Shaping a nanobody against a Pcc1-like subunit of KEOPS

The target, a Pcc1-like subunit of the KEOPS complex from Haloferacales: MAVHPCHRATDVALRLAVPRDAAGDLHAGIRATIAGRDGVDVETVDVVALRPRLNDLTVTVDASIRLAPGVEVDDLSETVGIHEARPR

The starting nanobody, numbered sequentially rather than by an antibody scheme: QVQLVESGGGSVQAGGSLRLSCAASGKTSSLFIMGWFRQAPGKEREGVAALILGLPLTYYADSVKGRFTVSLDNAKNTVYLQMNSLKPEDTALYYCAATGGGINLRNINFIPDYWGQGTQVTVSA

This is the structural model for those sequences.
């Protein structure tokens, strides 16, 4: 993964929905969900909780990400599969 | 209803190994997590290891990582805890537990819907 010099590093807490059948590689599914929009690069992910849902898993993570200029943490909750995003 | 029956506890000298078994019966399709808790005399019960049913995901308390392995025999609905390199500090009553609910992975904590009866593990110096 390339580092973008104009992106800024930030730490976030996220609550995600990940499909159950993608859970053969849960970390890959989490990274894909977080990086589902332009302007977001994922550095690290720490999974802190799992909860089952009918068709997917609710996953709580602490992540270190890089954000392009103009992209805010609050914008992340508009991403498909991200239910909650807040700075930590 | 789910019933959990543990076996395999006993006494062993430090450095030894034991394997605990937990056979599950009943409506096991409702379960998401099976795992192991332990409680030493005078201490709070603590999570030891957990396995996510239907996924290749296992989790361990820091104090047992590298020494304990949790596994599932799906055909027998039986979860195992292989305990190697046992220490006197591992002496405790070990409980199998299961839930259809979620888990906190930082301290291997979930709220069990079902408990086994417990099996004693004693590790002598």
């Amino acid at each position: 993964m390339a580092v973008h010099p104009c992106h800024r590093a930030t730490d976030v807490a996220l609550r995600l929905a990940v499909p159950r059948d993608a859970a053969g590689d849960l970390h890959a599914g989490i990274r894909a969900t977080i990086a589902g929009r332009d302007g977001v690069d994922v550095e690290t992910v720490d999974v802190v909780a799992l909860r089952p849902r009918l068709n997917d898993l609710t996953v709580t993570v602490d992540a270190s990400i890089r954000l392009a200029p103009g992209v805010e943490v609050d914008d992340l909750s508009e991403t498909v599969g991200i239910h909650e995003a807040r700075p930590r | 209803q789910v019933q959990l029956v543990e076996s395999g506890g006993g006494s062993v000298q430090a450095g030894g190994s034991l394997r605990l078994s937990c056979a599950a019966s009943g409506k096991t399709s409702s379960l998401f997590i099976m795992g192991w808790f332990r409680q030493a005399p005078g201490k709070e019960r603590e999570g030891v290891a957990a396995l996510i049913l239907g996924l290749p995901l296992t989790y361990y308390a820091d104090s047992v990582k590298g020494r304990f392995t949790v596994s599932l025999d799906n055909a027998k609905n039986t979860v195992y805890l292989q305990m190697n390199s046992l220490k006197p500090e591992d002496t405790a009553l070990y409980y199998c537990a299961a839930t259809g609910g979620g888990i906190n992975l930082r301290n291997i904590n979930f709220i069990p819907d079902y408990w086994g009866q417990g099996t004693q593990v004693t590790v002598s110096a």

The site centers on a target strand running from Val47 to Pro52, with Leu57 and Asp62 also in strands, Leu26 in a helix and Ala23 in a loop. The nanobody approaches with Phe32 from CDR1, Ile52 and Leu55 from CDR2, and Ile103, Leu105 and Arg106 from CDR3. Every structure and every effect on binding here is computed, not measured.

Each candidate is made from, and compared with, the best design so far, called the reference. Changes are always to the nanobody.

1. Do Leu55Lys, Pro56Ile and Ile103Gly strengthen or weaken the modelled complex? Leu55 rests against target Ala23, Pro56 has no lasting contact, and Ile103 shares a backbone hydrogen bond with target Leu50. They are predicted to weaken it. Lys55 hydrogen-bonds to the backbone of target Arg20 and Gly103 keeps its backbone bond, but nanobody Leu105 loses its packing on target Val47 and Val48. A flexible glycine may loosen CDR3, though the changes cannot be separated.

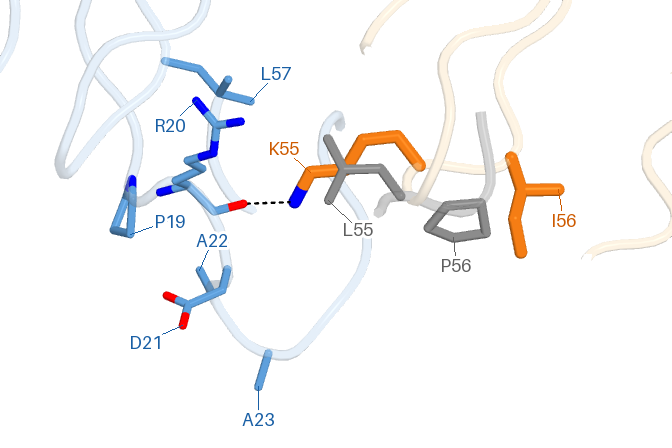
Leu55Lys and Pro56Ile near target Arg20 and Ala23, with old side chains gray, new ones orange and target residues blue. The close-ups each come from a single predicted structure, whose polar contacts are dashed; the text follows the consensus of the predictions, so the two can differ.

2. Should we expect Leu57Thr, Gly100Phe and Gly102Tyr to leave binding intact? Nanobody Leu57 grazes target Leu26 and Leu50, Gly100 grazes Pro52, and Gly102 skims Leu50 through Pro52. No, predicted binding is far worse. No reliable pose emerges, perhaps because two aromatic rings cannot fit where glycines lie close to the strand.

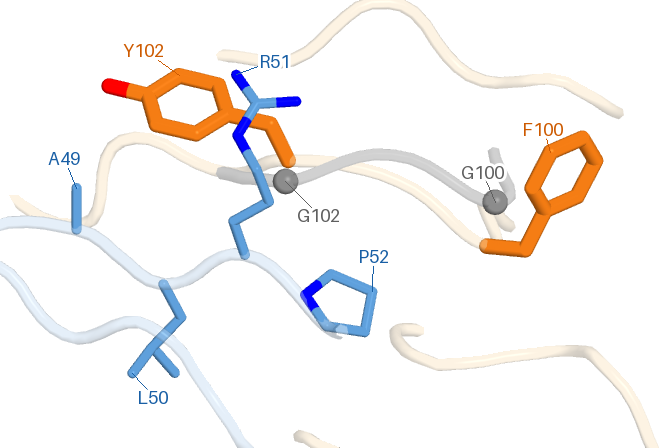
Gly102Tyr and Gly100Phe beside target Ala49 through Pro52.

3. Are Ile52Val, Leu55Asn and Arg106Ile a gain, a loss or a wash? Ile52 presses on target Leu50 and Leu55 on Ala23, while Arg106 lies against Val48 and forms a salt bridge with Asp62. A predicted loss. Val52 and Asn55 only brush the target, and Ile106 keeps Val48 but has no charge for Asp62. New packing by nanobody Leu57 and Ile103 apparently fails to compensate.

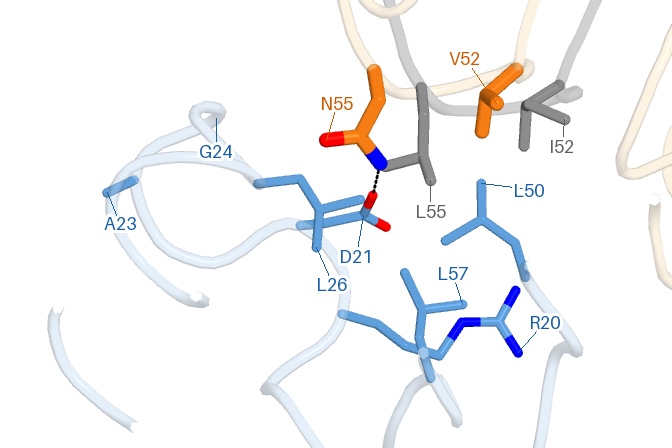
Leu55Asn and Ile52Val with target Ala23, Gly24, Leu26 and Leu50.

4. Are Leu55Gly, Gly101Asp and Asn107Gly expected to enhance or reduce affinity? Leu55 covers target Ala23, Gly101 just reaches Pro52, and Asn107 has no regular partner. They are expected to reduce it sharply. The model finds no convincing pose. Losing a hydrophobic side chain and putting a charge near the nonpolar Pro52 could both contribute.

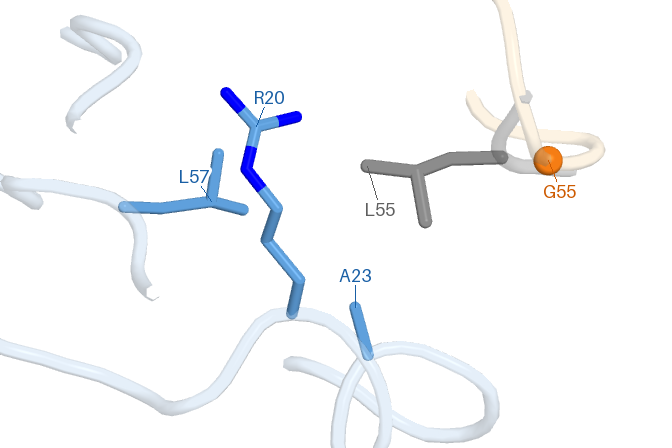
Leu55Gly, laid onto the earlier design's pose, near target Arg20, Ala23 and Leu57.

5. Which is predicted to bind more strongly, the reference or a candidate with Gly100Ser? Gly100, in CDR3, has only a glancing contact with target Pro52. The candidate is predicted to be stronger, and it becomes the reference. Ser100 still only grazes Pro52, but in CDR2, Leu57 now packs against target Leu26 and Tyr59 against target Leu50. The effect looks indirect: serine is small but less flexible than glycine, and may steady the loop.

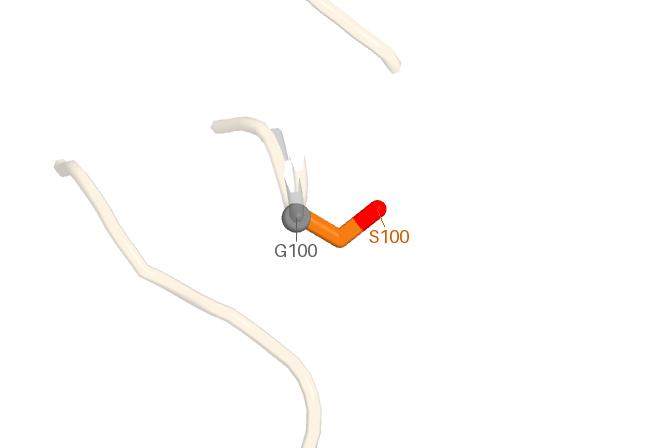
Gly100Ser, with no target residue close enough to be drawn.

6. Is the nanobody predicted to bind better or worse after Ser100Gly, Gly101Val and Arg106Leu? Positions 100 and 101 skim target Pro52, and Arg106 engages Val48 and Asp62. Much worse, by prediction, with no dependable pose. This candidate undoes the helpful serine, adds a branched side chain to the glycine stretch and removes the charge facing Asp62, any of which might hurt.

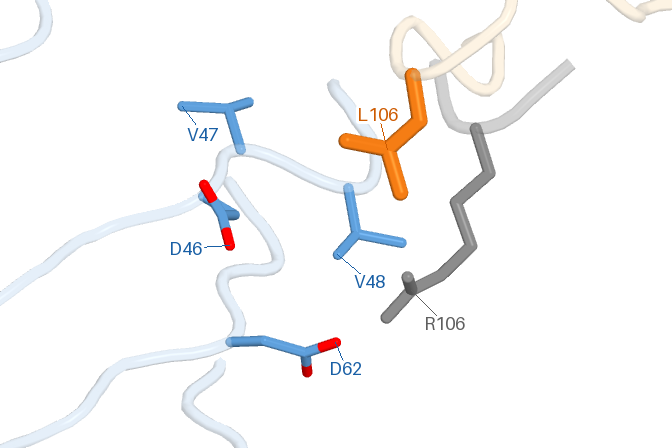
Arg106Leu beside target Val48 and Asp62.

7. Does Leu105Ile strengthen or weaken the modelled complex? Leu105 nestles among target Val47, Val48 and Leu50, and its backbone hydrogen-bonds to that of Val48. Neither, in the model, so the reference stays. Ile105 reproduces all these contacts, suggesting that this hydrophobic patch accepts either branching pattern in a side chain of this size.

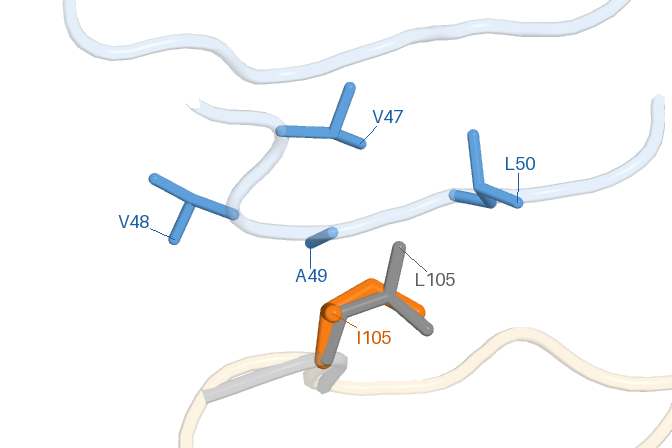
Leu105Ile against target Val47 through Leu50.

8. Should we expect Thr28Ile to leave binding intact or change it? Thr28, in CDR1, makes no consistent contact with the target. Predicted binding stays about the same, and the change is not kept. Ile28 is equally out of touch, so its extra hydrophobic surface presumably has nothing to cover.

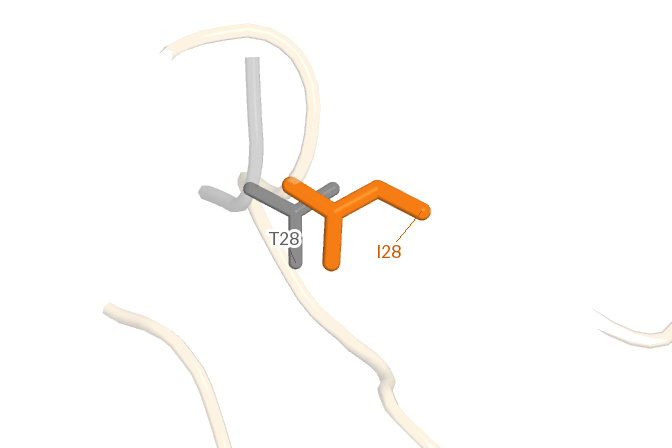
Thr28Ile, with no target residue near enough to appear.

9. A quick check on Leu57Met, Tyr59Leu and Leu105Phe: gain, loss or wash? Nanobody Leu57 sits on target Leu26, Tyr59 on Leu50, and Leu105 on Val47, Val48 and Leu50. A large predicted loss. Met57 keeps Leu26, Leu59 falls out of contact, and Phe105 holds the old contacts while adding Ala49. Touching more residues does not guarantee a better fit: the ring may be too bulky, though the CDR2 changes could also be responsible.

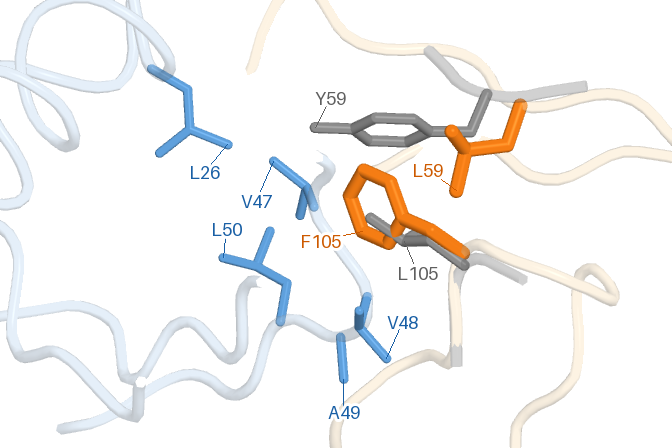
Leu105Phe and Tyr59Leu with target Leu26 and Val47 through Leu50.

10. Are Phe32Ile, Arg106Glu and Asn107Gly expected to raise or lower affinity? Phe32 spans target Leu50, Pro52 and Leu57, Arg106 meets Val48 and Asp62, and Asn107 has no stable contact. They are expected to lower it greatly, and no trustworthy pose remains. Isoleucine probably covers less of the hydrophobic patch than the ring does, while glutamate would put a negative charge opposite Asp62.

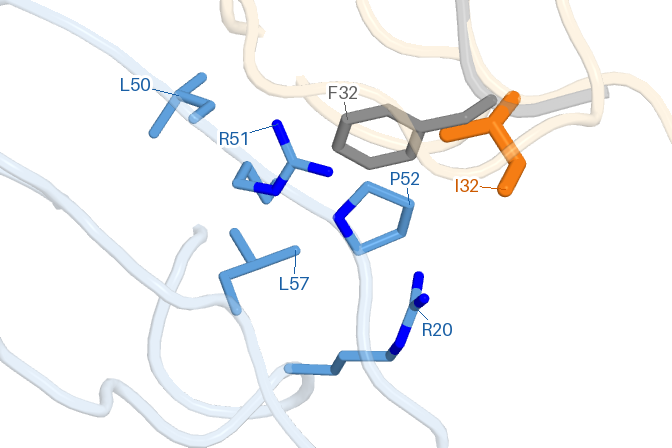
Phe32Ile, laid onto the earlier design's pose, near target Leu50, Pro52 and Leu57.

11. Rank Arg106Asp against the reference: which is predicted to bind more strongly? Arg106 lays its long side chain on target Val48 and pairs its charge with Asp62. The reference, by a wide computed margin. Asp106 hardly reaches Val48, the salt bridge is gone, and nanobody Tyr59 leaves target Leu50. Both length and positive charge probably matter, consistent with the poorer candidates carrying isoleucine, leucine or glutamate here.

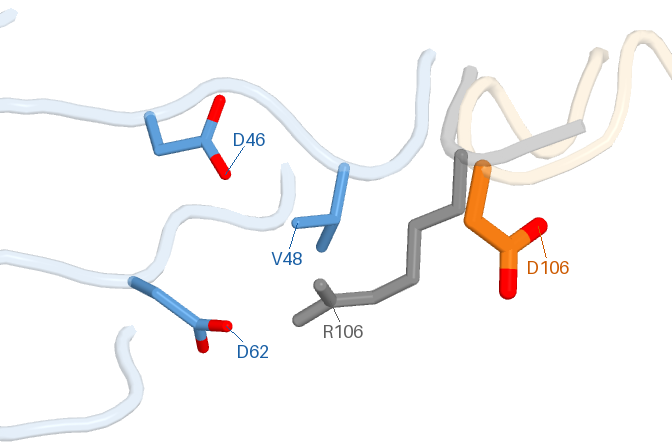
Arg106Asp near target Asp46, Val48 and Asp62.

12. Would predicted binding be better or worse after Ile52Leu? Ile52 leans on target Leu50. Worse, the model predicts. Leu52 still packs against the same residue, so the contacts do not explain the drop. Isoleucine's branch next to the backbone, combined with its length, may simply fit better.

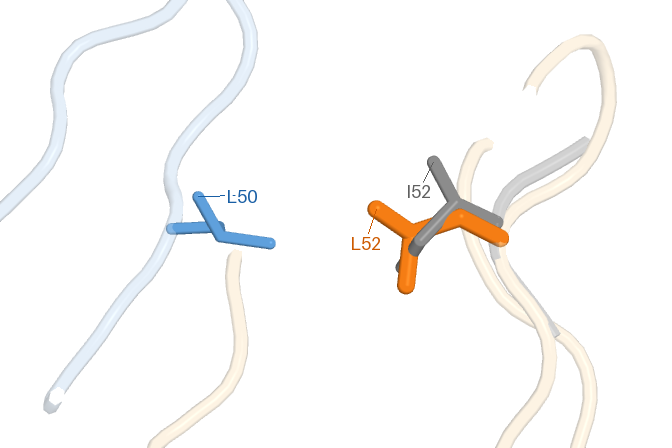
Ile52Leu next to target Leu50.

13. Does Leu55Gly alone strengthen or weaken the modelled complex? Leu55 reaches from CDR2 to target Ala23. It is predicted to weaken it greatly. Gly55 scarcely touches Ala23, and nanobody Tyr59 loses its hold on target Leu50. The leucine likely supplies hydrophobic contact and helps position CDR2, and its removal could account for much of the loss in candidate 4.

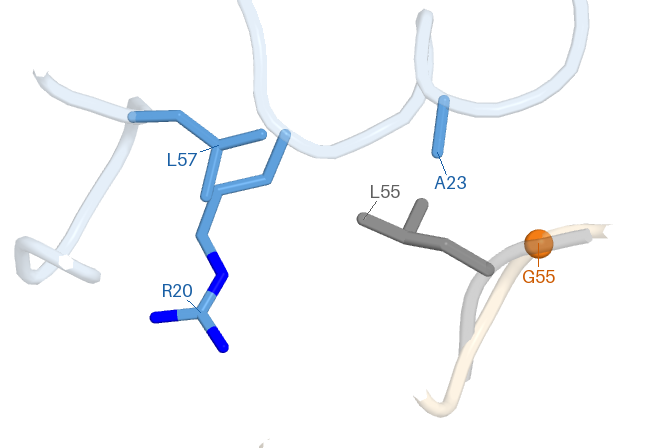
Leu55Gly near target Arg20, Ala23 and Leu57.

14. Should we expect Leu105Pro to preserve binding or alter it? Leu105 contacts target Val47, Val48 and Leu50 and makes a backbone hydrogen bond with Val48. It alters predicted binding, much for the worse. Pro105 retains only the Val47 contact. Proline has no backbone NH to donate and a shorter reach, which probably explains why both the hydrogen bond and most of the packing vanish.

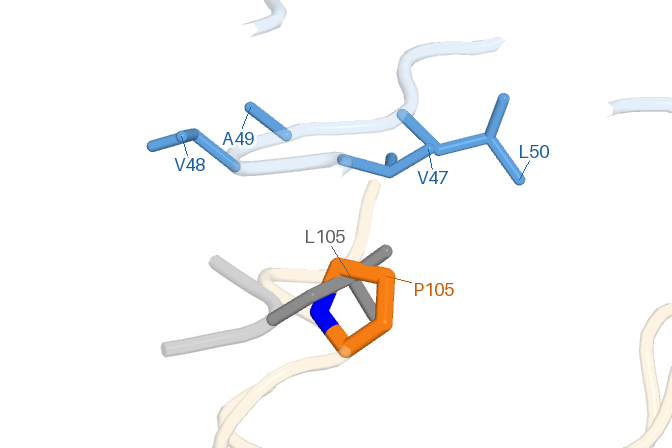
Leu105Pro against target Val47 through Leu50.

15. Is Gly102Ser a gain, a loss or a wash? Gly102 passes lightly over target Leu50, Arg51 and Pro52. A loss, as computed. Ser102 settles against Arg51, but nanobody Leu57 comes away from target Leu26. Even a small side chain here may shift the nanobody, in keeping with the poor result for the candidate carrying tyrosine.

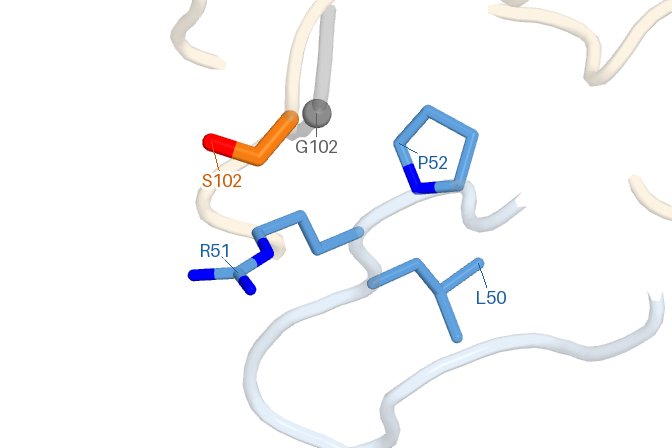
Gly102Ser beside target Leu50, Arg51 and Pro52.

16. Are Thr28Ile, Met34Ile and Gly54Ser expected to enhance or reduce affinity? None of the three original residues has a persistent target contact. They are expected to enhance it, and all three enter the reference. Ser54 grazes target Ala23, the two isoleucines stay clear of the target, and nanobody Tyr59 loses its packing on Leu50, so contacts hardly explain the gain. Thr28Ile alone made little difference, which suggests that Ile34, Ser54 or the combination helps shape the loops.

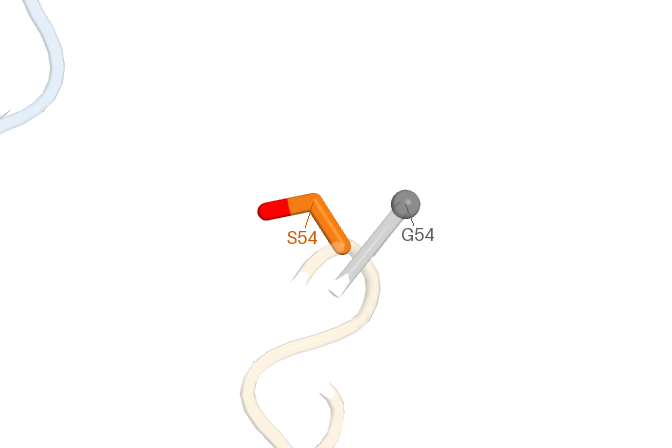
Gly54Ser, with no target residue close enough to be shown.

17. Which is expected to bind more strongly, the reference or a candidate with Phe32Asn, Ile52Phe and Ile103Leu? All three original residues now pack on target Leu50, with Phe32 also covering Pro52 and Leu57, and Ile103 adding its backbone hydrogen bond. The reference is predicted to be far stronger. The candidate has no credible pose, plausibly because it disturbs the cluster around Leu50 from several sides, making one member polar and another bulkier.

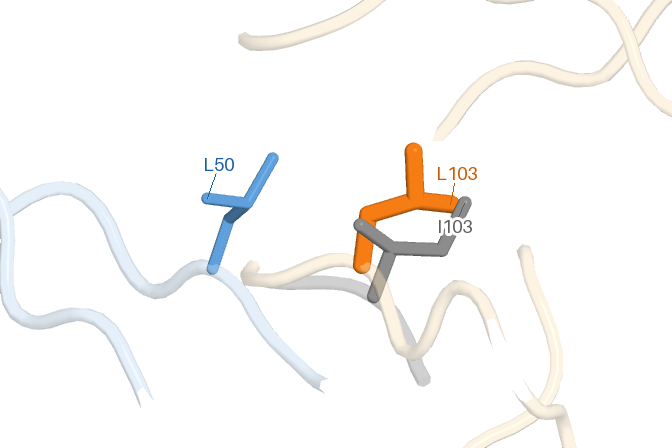
Ile103Leu next to target Leu50.

18. Is the nanobody expected to bind better or worse after Phe32Asp, Leu55Ile and Ile103Val? Phe32 covers target Leu50, Pro52 and Leu57, Leu55 now lightly touches Ala23, Leu26, Leu50 and Leu57, and Ile103 packs on and hydrogen-bonds to Leu50. Far worse, according to the prediction, again without a reliable pose. Burying aspartate against a hydrophobic patch is a likely cost, although the two subtler changes may contribute.

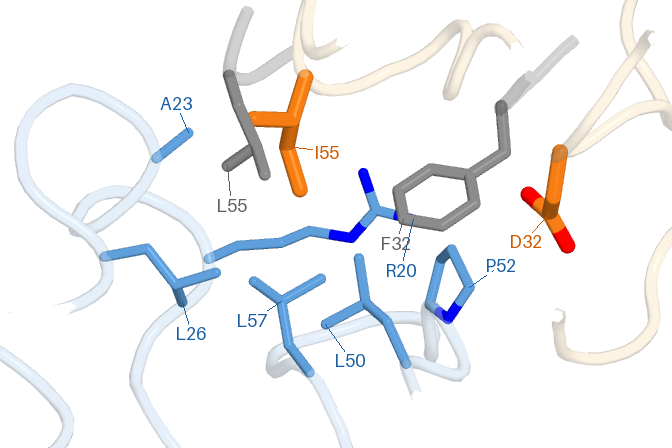
Leu55Ile and Phe32Asp with target Ala23, Leu26, Leu50, Pro52 and Leu57.

The best design overall is candidate 16, carrying Thr28Ile, Met34Ile, Gly54Ser and Gly100Ser. It is predicted to bind far better than the starting nanobody, with moderate confidence in the modelled interface.

Its sequence: QVQLVESGGGSVQAGGSLRLSCAASGKISSLFIIGWFRQAPGKEREGVAALILSLPLTYYADSVKGRFTVSLDNAKNTVYLQMNSLKPEDTALYYCAATSGGINLRNINFIPDYWGQGTQVTVSA

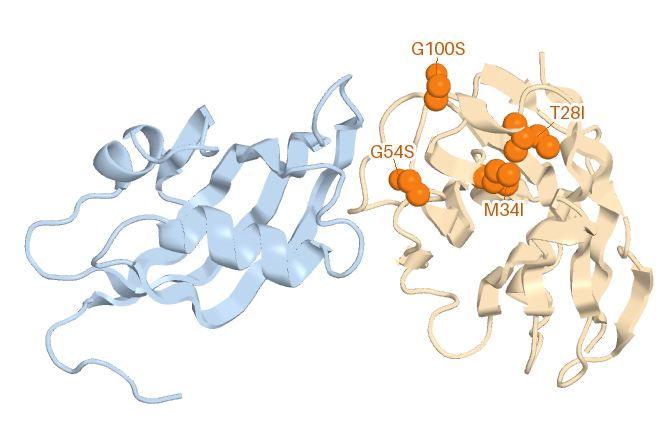
The whole final complex, with the target pale blue, the nanobody pale orange and side chains that differ from the start as orange spheres.

For this target, the predictions favor a binder that pairs its backbone with the strand and surrounds Leu50 with hydrophobic side chains. Nanobody positions 103 and 105 supply the backbone hydrogen bonds, to target Leu50 and Val48. Position 105 suits leucine or isoleucine, while proline should be avoided. Ile52, Ile103 and Phe32 complete the cluster around Leu50, and even leucine at 52 is a step down. The aromatic ring at 32 looks worth keeping, though it was only ever replaced alongside other changes.

Around that core, the predictions favor arginine at 106 for target Val48 and Asp62, leucine at 55 near target Ala23, and leucine at 57 against target Leu26. They argue against an acid at 106, glycine at 55 and, less certainly, bulky residues at 100 through 102, with glycine preferred at 102. The computed gains come from modest changes beside the main contacts, Ser100 alone and Ile28, Ile34 and Ser54 as a group, that leave those contacts in place.